# Shaping a minibinder against Acinetobacter SbcC

The target was the exonuclease SbcC from Acinetobacter, in a sequence that may represent one domain of the protein. Its binding site lay along helices and the loop between them, where hydrophobic side chains sat among lysines and other polar residues.

Target sequence: MATYAQQDISNQEKSSVNFPVIEFTLSQIQQELKQLQSIENQEHPKYSALAQQWSENNSRINDFIFSPLNNKTQLIKENFELLQKQLDKTKKLKQELNEMRISLLKEDNINLAQLDIKTEQGLSLKKLYLERNQICMQYFQNELTNTALNAINMDLKQQFTQANSRVQELSTTLSEKYNIPDNKKDR

Starting minibinder, 90 residues: MSEESAEEFIVNLLKEFVEYAKETGDEELKEMLEEFKKRSKKAKRLAELAEDPDDDNEEGIKIVKNLSDEDLQELVLQFNTLYYHKLQAL

Folding the sequences together gives this model.
């Protein structure tokens, strides 16, 4: 079957010019989405615990109304101290996860620097990805300030959303142009 | 051990409620505070003290000791809402 051998050589040349950048970028987007879901899942049990404590406080409001307790202010203090402790634990977990997110983004930048990118479209995608990573690291570094600079944090979040959309749009366009397979072509 | 009496804790938490509503522009919390002021003269004064950054808690503690159970219940609803909004902001 000489035709298959000739197609293999042609496909190999296309792959050597474009495939590594496109495959890396698609893999990184999927990895980032999976990692964001994993981080969200780790934070979700802490948010669920905080939401459960909030719901328990609501239930205790009814008990508070019908109770002849002499120390109602002490009950209020004790309940909201527990809720504050849970919030503090959740903030600490978020800080630790943000440090991990920043570490992963730095590792992405190191891996991108090592790719031999020979196409203008691949270089454009690398540039967009590096810009997204820079914005994302700035956002995670500034997250959790509740007091002074919320507008700056909201602006960084909007910039990250826009940068991520641009990376996804170009990556999708390149995937369609070069027929990069999805999971259903894997065996 | 400590520290902070239960009444002073409540005064300080109401101050945090006011500050959080201002810093975040949270209109629901602002509306709850304005409705709280309408409940009684004590509720109005307590909220006004919580809005004063120079207040030293002394009058607020006395007010909390003498709040009706219904006004205490409304403070609990405000505080629950504060923490729900903090949870959603994380």
């Amino acid at each position: 079957m000489a035709t298959y051998a000739q197609q293999d050589i042609s496909n190999q040349e296309k792959s050597s010019v474009n495939f590594p950048v496109i495959e890396f970028t698609l893999s990184q987007i999927q990895q980032e989405l999976k990692q964001l879901q994993s981080i969200e899942n780790q934070e979700h049990p802490k948010y669920s615990a905080l939401a459960q404590q909030w719901s328990e406080n609501n239930s205790r409001i009814n008990d508070f109304i019908f109770s002849p307790l002499n120390n109602k202010t002490q009950l209020i203090k004790e309940n909201f101290e527990l809720l504050q402790k849970q919030l503090d634990k959740t903030k600490k977990l978020k800080q630790e996860l943000n440090e991990m997110r920043i570490s992963l983004l730095k590792e992405d930048n190191i891996n991108l620097a090592q790719l031999d990118i020979k196409t203008e479209q691949g270089l454009s995608l690398k540039k967009l990805y590096l810009e997204r990573n820079q914005i994302c690291m700035q956002y995670f570094q500034n997250e959790l300030t509740n007091t002074a600079l919320n507008a700056i944090n909201m602006d960084l979040k909007q910039q990250f959303t826009q940068a991520n959309s641009r990376v996804q749009e170009l990556s999708t366009t390149l995937s369609e142009k070069y027929n990069i397979p999805d999971n259903k072509k894997d065996r | 051990m400590s520290e902070e009496s239960a009444e002073e804790f409540i005064v300080n938490l109401l101050k945090e409620f006011v500050e959080y509503a201002k810093e975040t522009g949270d209109e629901e919390l602002k509306e709850m505070l304005e409705e709280f002021k309408k409940r009684s003269k004590k509720a109005k004064r307590l909220a006004e003290l919580a809005e004063d950054p120079d207040d030293d808690n002394e009058e607020g503690i006395k007010i909390v000791k003498n709040l009706s159970d219904e006004d205490l219940q409304e403070l609990v609803l405000q505080f629950n809402t504060l923490y729900y909004h903090k949870l959603q902001a994380l």

Every structure and every verdict on binding here came from computation, not from experiment.

The binder began with helices 1 and 5 against the target. Helix 1 covered target T73, K77 and F80, while helix 5 ran from target K72 past F80 toward W54 and L87. Each variant was made from the best design so far, called the parent, and its mutations were carried forward only if it scored above that parent.

## Helix 1 and the start of helix 5

The first variant combined F9D with L72R, and its predicted affinity was far lower than the parent's. Binder F9, in helix 1, had rested against target K77, F80 and E81, and binder L72, in helix 5, against target T73 and I76. The variant could not be placed reliably on the target. Burying charges in place of hydrophobic side chains was probably costly, though either mutation could have been responsible.

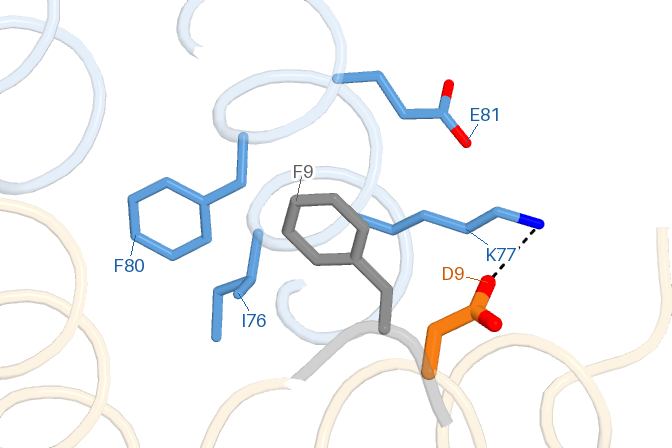
F9D is shown with the old side chain in gray, the new one in orange, and target I76, K77, F80 and E81 in blue. Throughout, dashed lines are the polar contacts of just the one model drawn; the description keeps to bonds found in a majority of the models.

Q73N, in helix 5, scored about level with the parent and was not kept. The glutamine had leaned on target I65, whereas the shorter asparagine hydrogen-bonded to target K72. The binder shifted, bringing its L72 against target K72 and its F79 against target I76, in what seemed an even trade.

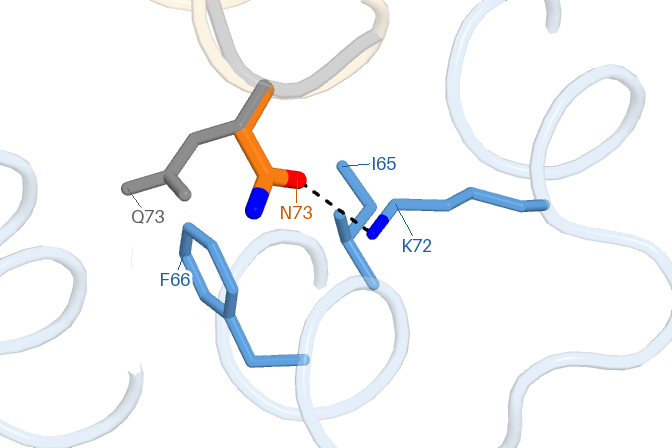
Q73N appears near target I65, F66 and K72, with the old binder overlaid on the new pose.

Pairing E7V with F9N had a strongly negative predicted effect. In helix 1, valine could not make the hydrogen bond from binder E7 to target T73, and asparagine lacked the broad ring that binder F9 had laid on target F80. No dependable binding geometry emerged. A polar replacement for F9 was again a suspect, but again it had company.

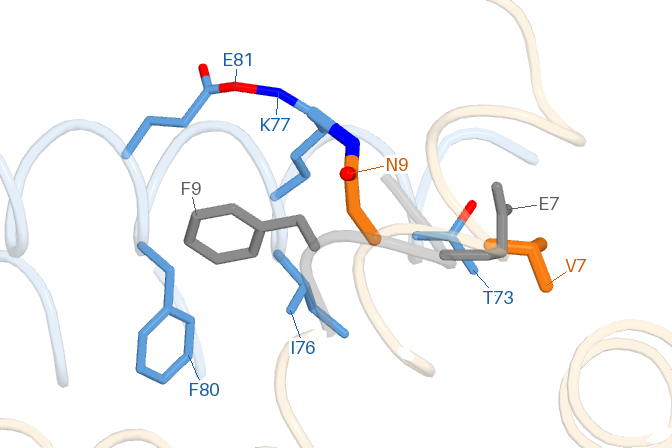
F9N and E7V are drawn with target T73, I76, K77, F80 and E81.

With A6P and E74Y, predicted affinity was essentially unchanged, and the parent stayed. The proline in helix 1 touched target T73, Q74 and K77 just as alanine had, while binder position 74 in helix 5 made no lasting contact in either form. Proline is often tolerated near the start of a helix, which may have applied in this pose.

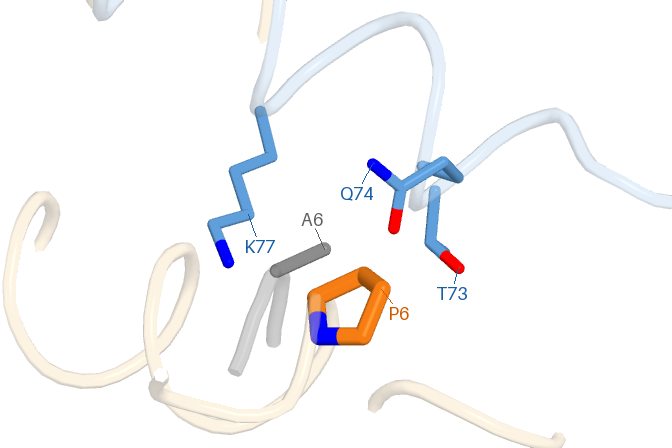
A6P sits beside target T73, Q74 and K77.

The variant carrying E7F and D69T was expected to be a weaker binder. Binder F7 still touched target T73 and binder T69 still touched target K72, but the hydrogen bond to the former and the salt bridge to the latter were gone. The binder also moved, losing backbone hydrogen bonds to target K77 and W54. Simple contact apparently did not replace these polar pairings.

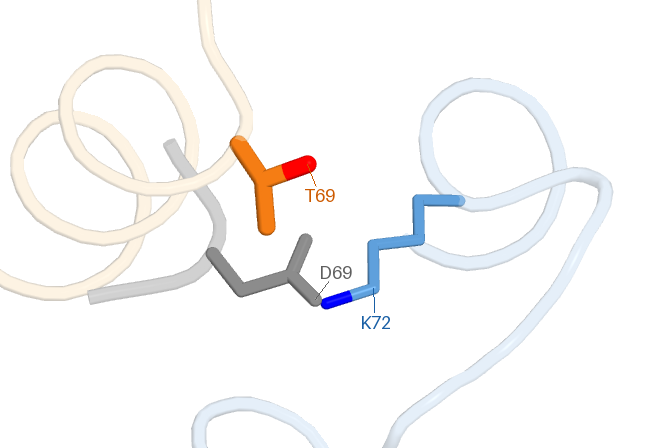
D69T is shown next to target K72.

## Along helix 5 to the C-terminus

V76I with Y83F made no appreciable difference to predicted affinity, so neither was retained. The larger isoleucine reached target I65 instead of I61 and stayed on target I76 and F80. Binder F83 gave up the tyrosine's hydrogen bond to target Q84, but its ring still lay against target F80, L83, Q84 and L87, suggesting that the ring mattered more than the hydroxyl.

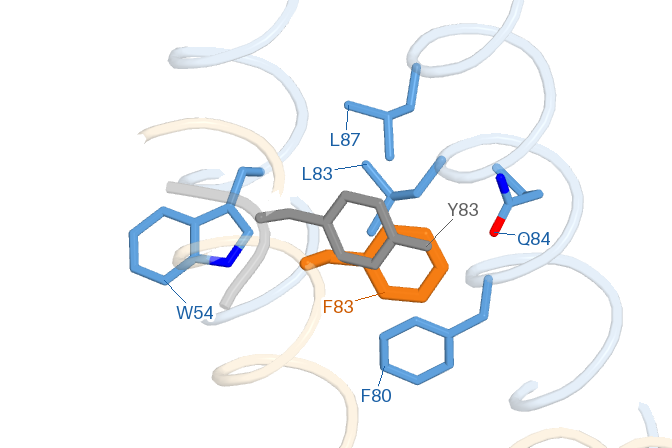
Y83F appears among target W54, F80, L83, Q84 and L87.

The predicted effect of binder mutation L87W was neutral, leaving the parent in place. Near the end of helix 5, tryptophan kept the leucine's contacts with target L50 and A51 and extended to target L87 and T90. Losses elsewhere may have cancelled that gain: binder N80 lost its backbone hydrogen bond to target W54, and binder L90 left target Y47.

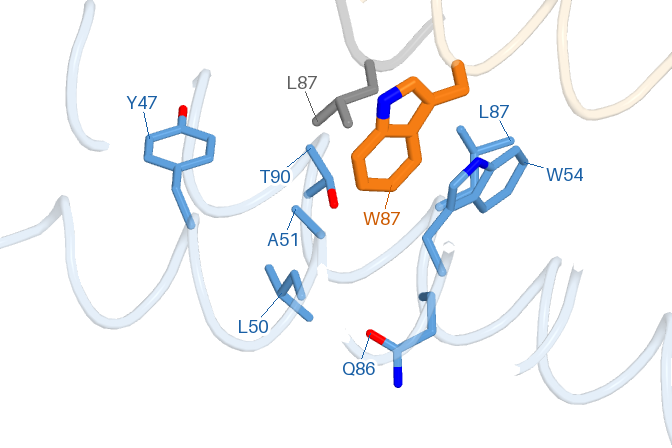
L87W is drawn with target Y47, L50, A51, W54, L87 and T90.

N80K scored above the parent and replaced it. In helix 5, the asparagine had hydrogen-bonded to target W54 and N58. Lysine bonded to target N62 instead and stayed against target F80. Its long, flexible chain probably suited a position that offered both a hydrophobic surface and more distant polar partners. Neighbouring contacts changed too, with binder L72 gaining target I65 and binder Y83 taking over from Y84 on target W54.

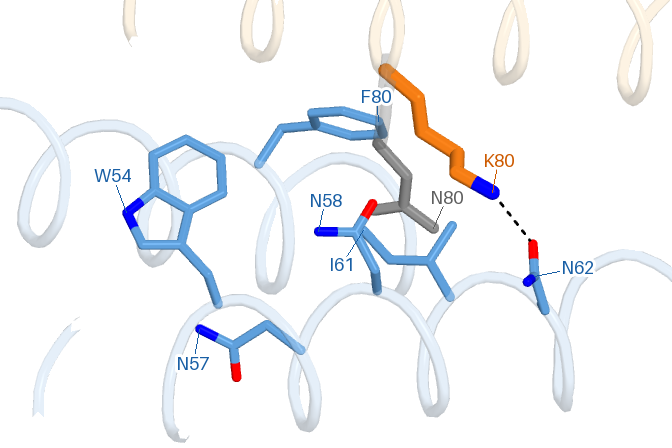
N80K is shown with target W54, N57, N58, I61, N62 and F80.

Adding Q73N and L90A gave higher predicted affinity, and both joined N80K in the parent. Binder position 73 moved from target I65 and F66 to the loop residues L69 and N71, hydrogen-bonding to N71. At the C-terminus, alanine shed the leucine's contacts with target L87, T90 and L144 but kept K91 and a backbone hydrogen bond to K94.

The whole binder resettled. Its D69 traded the salt bridge with target K72 for a backbone hydrogen bond to N71, and its V76 reached target L69. Closer engagement of the loop plausibly helped, but Q73N alone had been neutral in the earlier parent, so neither mutation could take sole credit.

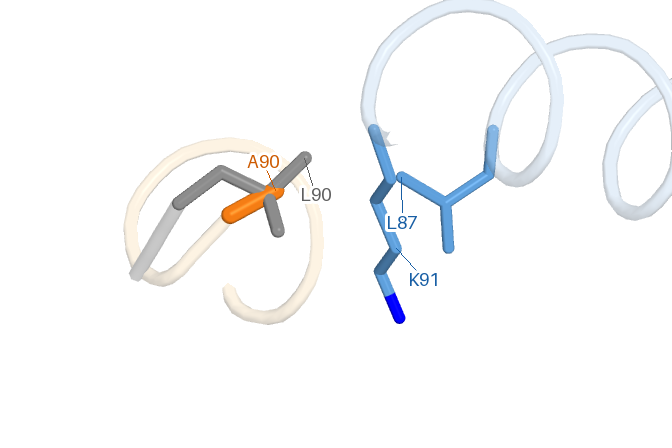
L90A appears beside target L87 and K91, with the old binder overlaid on the new pose.

## Around target K77, F80 and the loop

F9W lowered predicted affinity. Tryptophan met the same target residues as phenylalanine, K77, F80 and E81, yet nearby binder L13 lost touch with target F80, and binder D69 lost its backbone hydrogen bond to target N71. The larger ring may have crowded helix 1 enough to disturb the fit elsewhere.

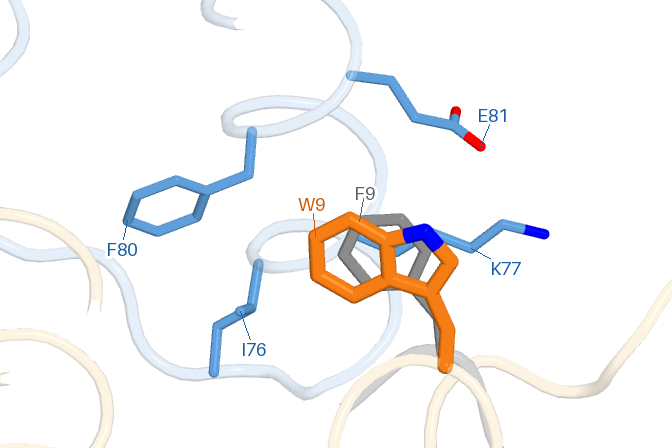
F9W is drawn against target I76, K77, F80 and E81.

A6P together with F79L scored far below the parent. Binder A6 had sat against target T73 and K77, whereas proline only grazed T73 and Q74. Binder L79 still reached target F80, but the binder shifted, and its E7 and I10 lost interactions with target T73. Since A6P had been tolerated earlier, suspicion fell on the missing ring at position 79, although proline might have suited the newer pose less well.

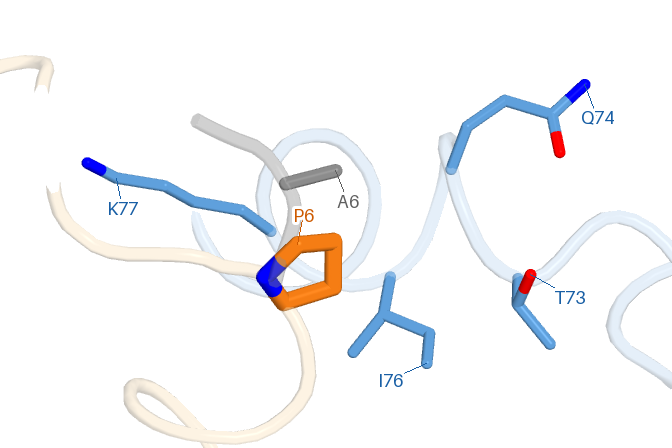
A6P is shown near target T73, Q74, I76 and K77.

For A6S with K80H, the predicted effect was large and negative. Serine added a hydrogen bond to target T73. In the parent's current pose, binder K80 hydrogen-bonded to the backbone of target I65 and S67; histidine kept the packing and the bond to I65 but missed S67. Binder D69 also lost its bond to target N71. A shorter, mostly uncharged side chain may have served the loop's backbone poorly, though the serine's part was not isolated.

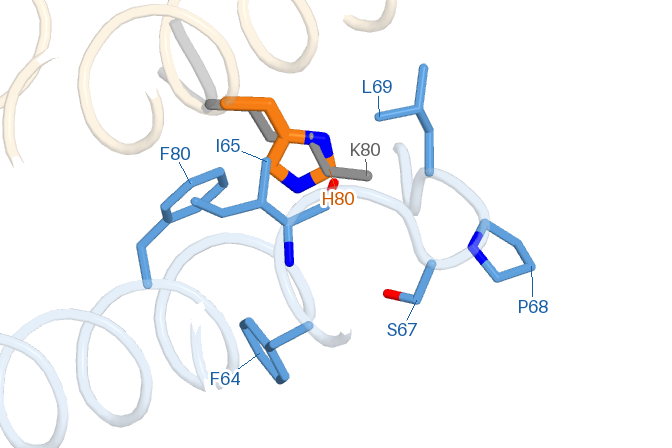
K80H appears with target F64, I65, S67, P68, L69 and F80.

## The C-terminal end of the binder

A90Y left predicted affinity about where it was, and alanine remained. Tyrosine added contact with target L87 while preserving the contact with K91 and the backbone hydrogen bond to K94. Extra bulk seemed to earn little at this terminal position, perhaps because chain ends tend to be mobile.

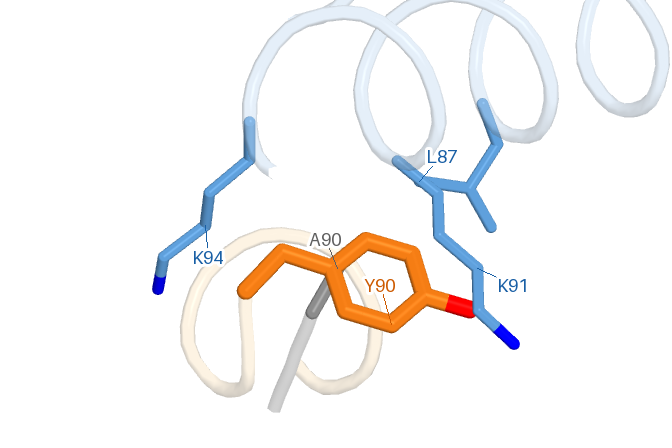
A90Y sits beside target L87, K91 and K94.

The variant combining Y83F and L87W was expected to be a stronger binder and became the parent. Binder F83 again kept its packing while losing the hydrogen bond to target Q84. Binder L87 had by now touched only target I61, whereas tryptophan spread across target N58, I61, N62, I65 and L87 and hydrogen-bonded to N58.

Both mutations had appeared in neutral variants of the starting design. Position 87 now faced a different surface, which probably explained the different response, although the pair was not separated in this parent.

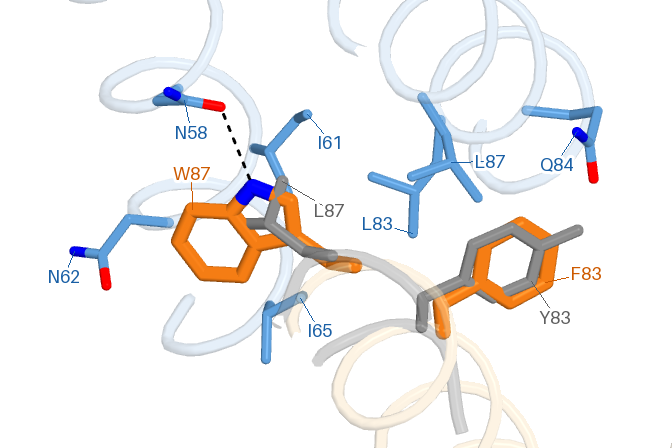
Y83F and L87W are drawn with target N58, I61, N62, I65, L83, Q84 and L87.

## The N-terminus and the patch at target I76

S5T plus I10V scored on a par with the parent and was set aside. Binder position 5, in the N-terminal loop, only brushed target K77 with either side chain. In helix 1, the shorter valine drew back from target T73 and I76, while binder F79 gained contact with target I76, possibly making up the difference.

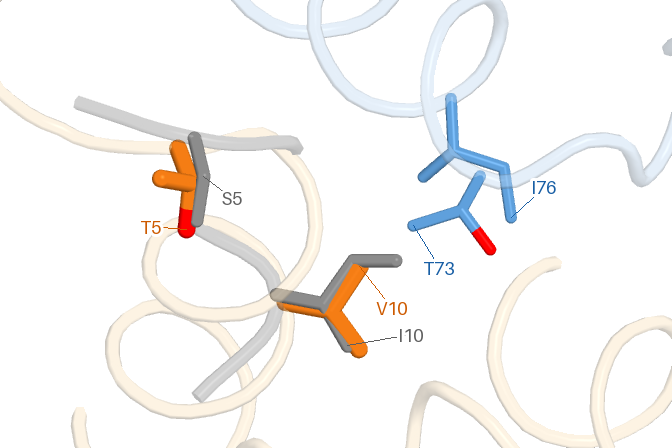
I10V and S5T are shown with target T73 and I76.

Predicted affinity was much lower with E4Q and F79L. In the N-terminal loop, binder E4 had made a backbone hydrogen bond to target K77, despite lying near the like charge of E81; glutamine held no stable contact. Binder L79 remained on target F80, though without an aromatic ring. Both variants containing F79L had now fared badly, which suggested that the ring mattered without ruling out a cost from E4Q.

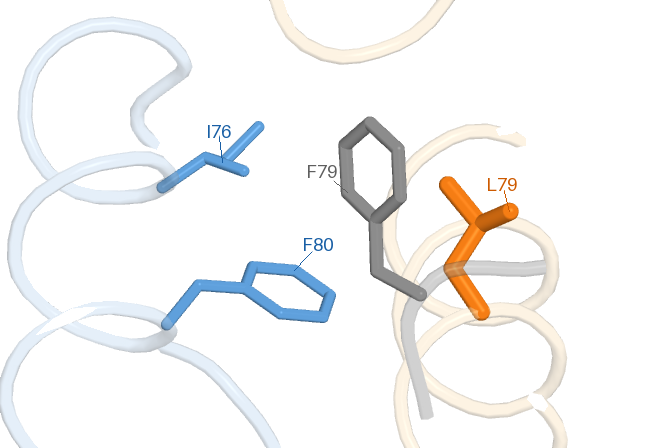
F79L appears next to target I76 and F80.

## The aromatic residues facing target I65

W87Y scored far below the parent. Binder Y87 still touched target N58 and I61, but it lost the hydrogen bond to N58 and the contacts with target N62, I65 and L87. As a lone mutation, it showed how much the prediction depended on this tryptophan, probably for both its broad fused rings and the placement of its NH group.

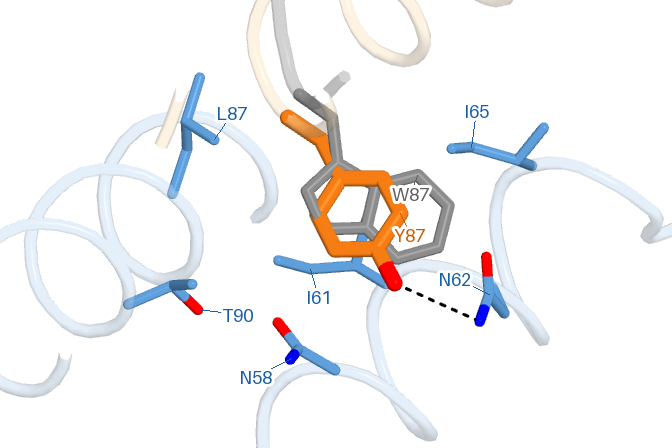
W87Y is drawn among target N58, I61, N62, I65, L87 and T90.

Y84L with K86V was expected to make a much weaker binder. In helix 5, Y84 had covered target I65 and F66, while K86 had hydrogen-bonded to target Q84 and lain along target L87. The variant gave no trustworthy model of the complex, so its contacts could not explain the result. Lost aromatic surface, a lost hydrogen bond and valine's poor fit to helices were all possible causes.

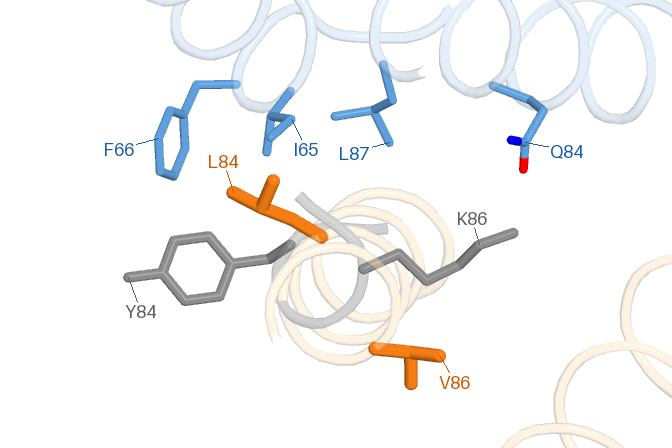
Y84L and K86V are shown with target I65, F66, Q84 and L87.

## The interface as a whole

The best design carried Q73N, N80K, Y83F, L87W and L90A. Its predicted affinity was far higher than that of the starting design, and its interface was modelled with confidence.

Final sequence: MSEESAEEFIVNLLKEFVEYAKETGDEELKEMLEEFKKRSKKAKRLAELAEDPDDDNEEGIKIVKNLSDEDLNELVLQFKTLFYHKWQAA

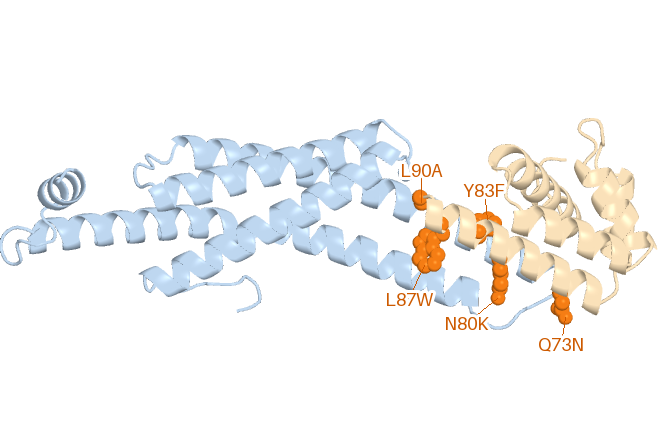
The final complex is shown with the target in pale blue, the binder in pale orange and the side chains that differ from the start as orange spheres.

The predictions favored a hydrophobic core around target I76 and F80, supplied by binder F9, I10, L13, V76, F79 and F83. Phenylalanine suited position 9 better than tryptophan, and the ring at 83 did not appear to need a hydroxyl. Beside that core, they favored a binder lysine at 80 to reach the backbone of target I65 and S67, an asparagine at 73 to meet target N71 and, once this pose was established, a tryptophan at 87 to span target N58 to I65. Alanine sufficed at position 90.

The changes to avoid were enlarging binder F9 and shrinking W87 to tyrosine. Paired mutations argued, less directly, against polar residues at binder position 9, a charge at 72, leucine at 79, histidine at 80, and the joint replacement of E7 and D69 or of Y84 and K86. Overall, the predictions favored closely fitted aromatic rings on the target's helices, bordered by polar side chains able to hydrogen-bond to its loop.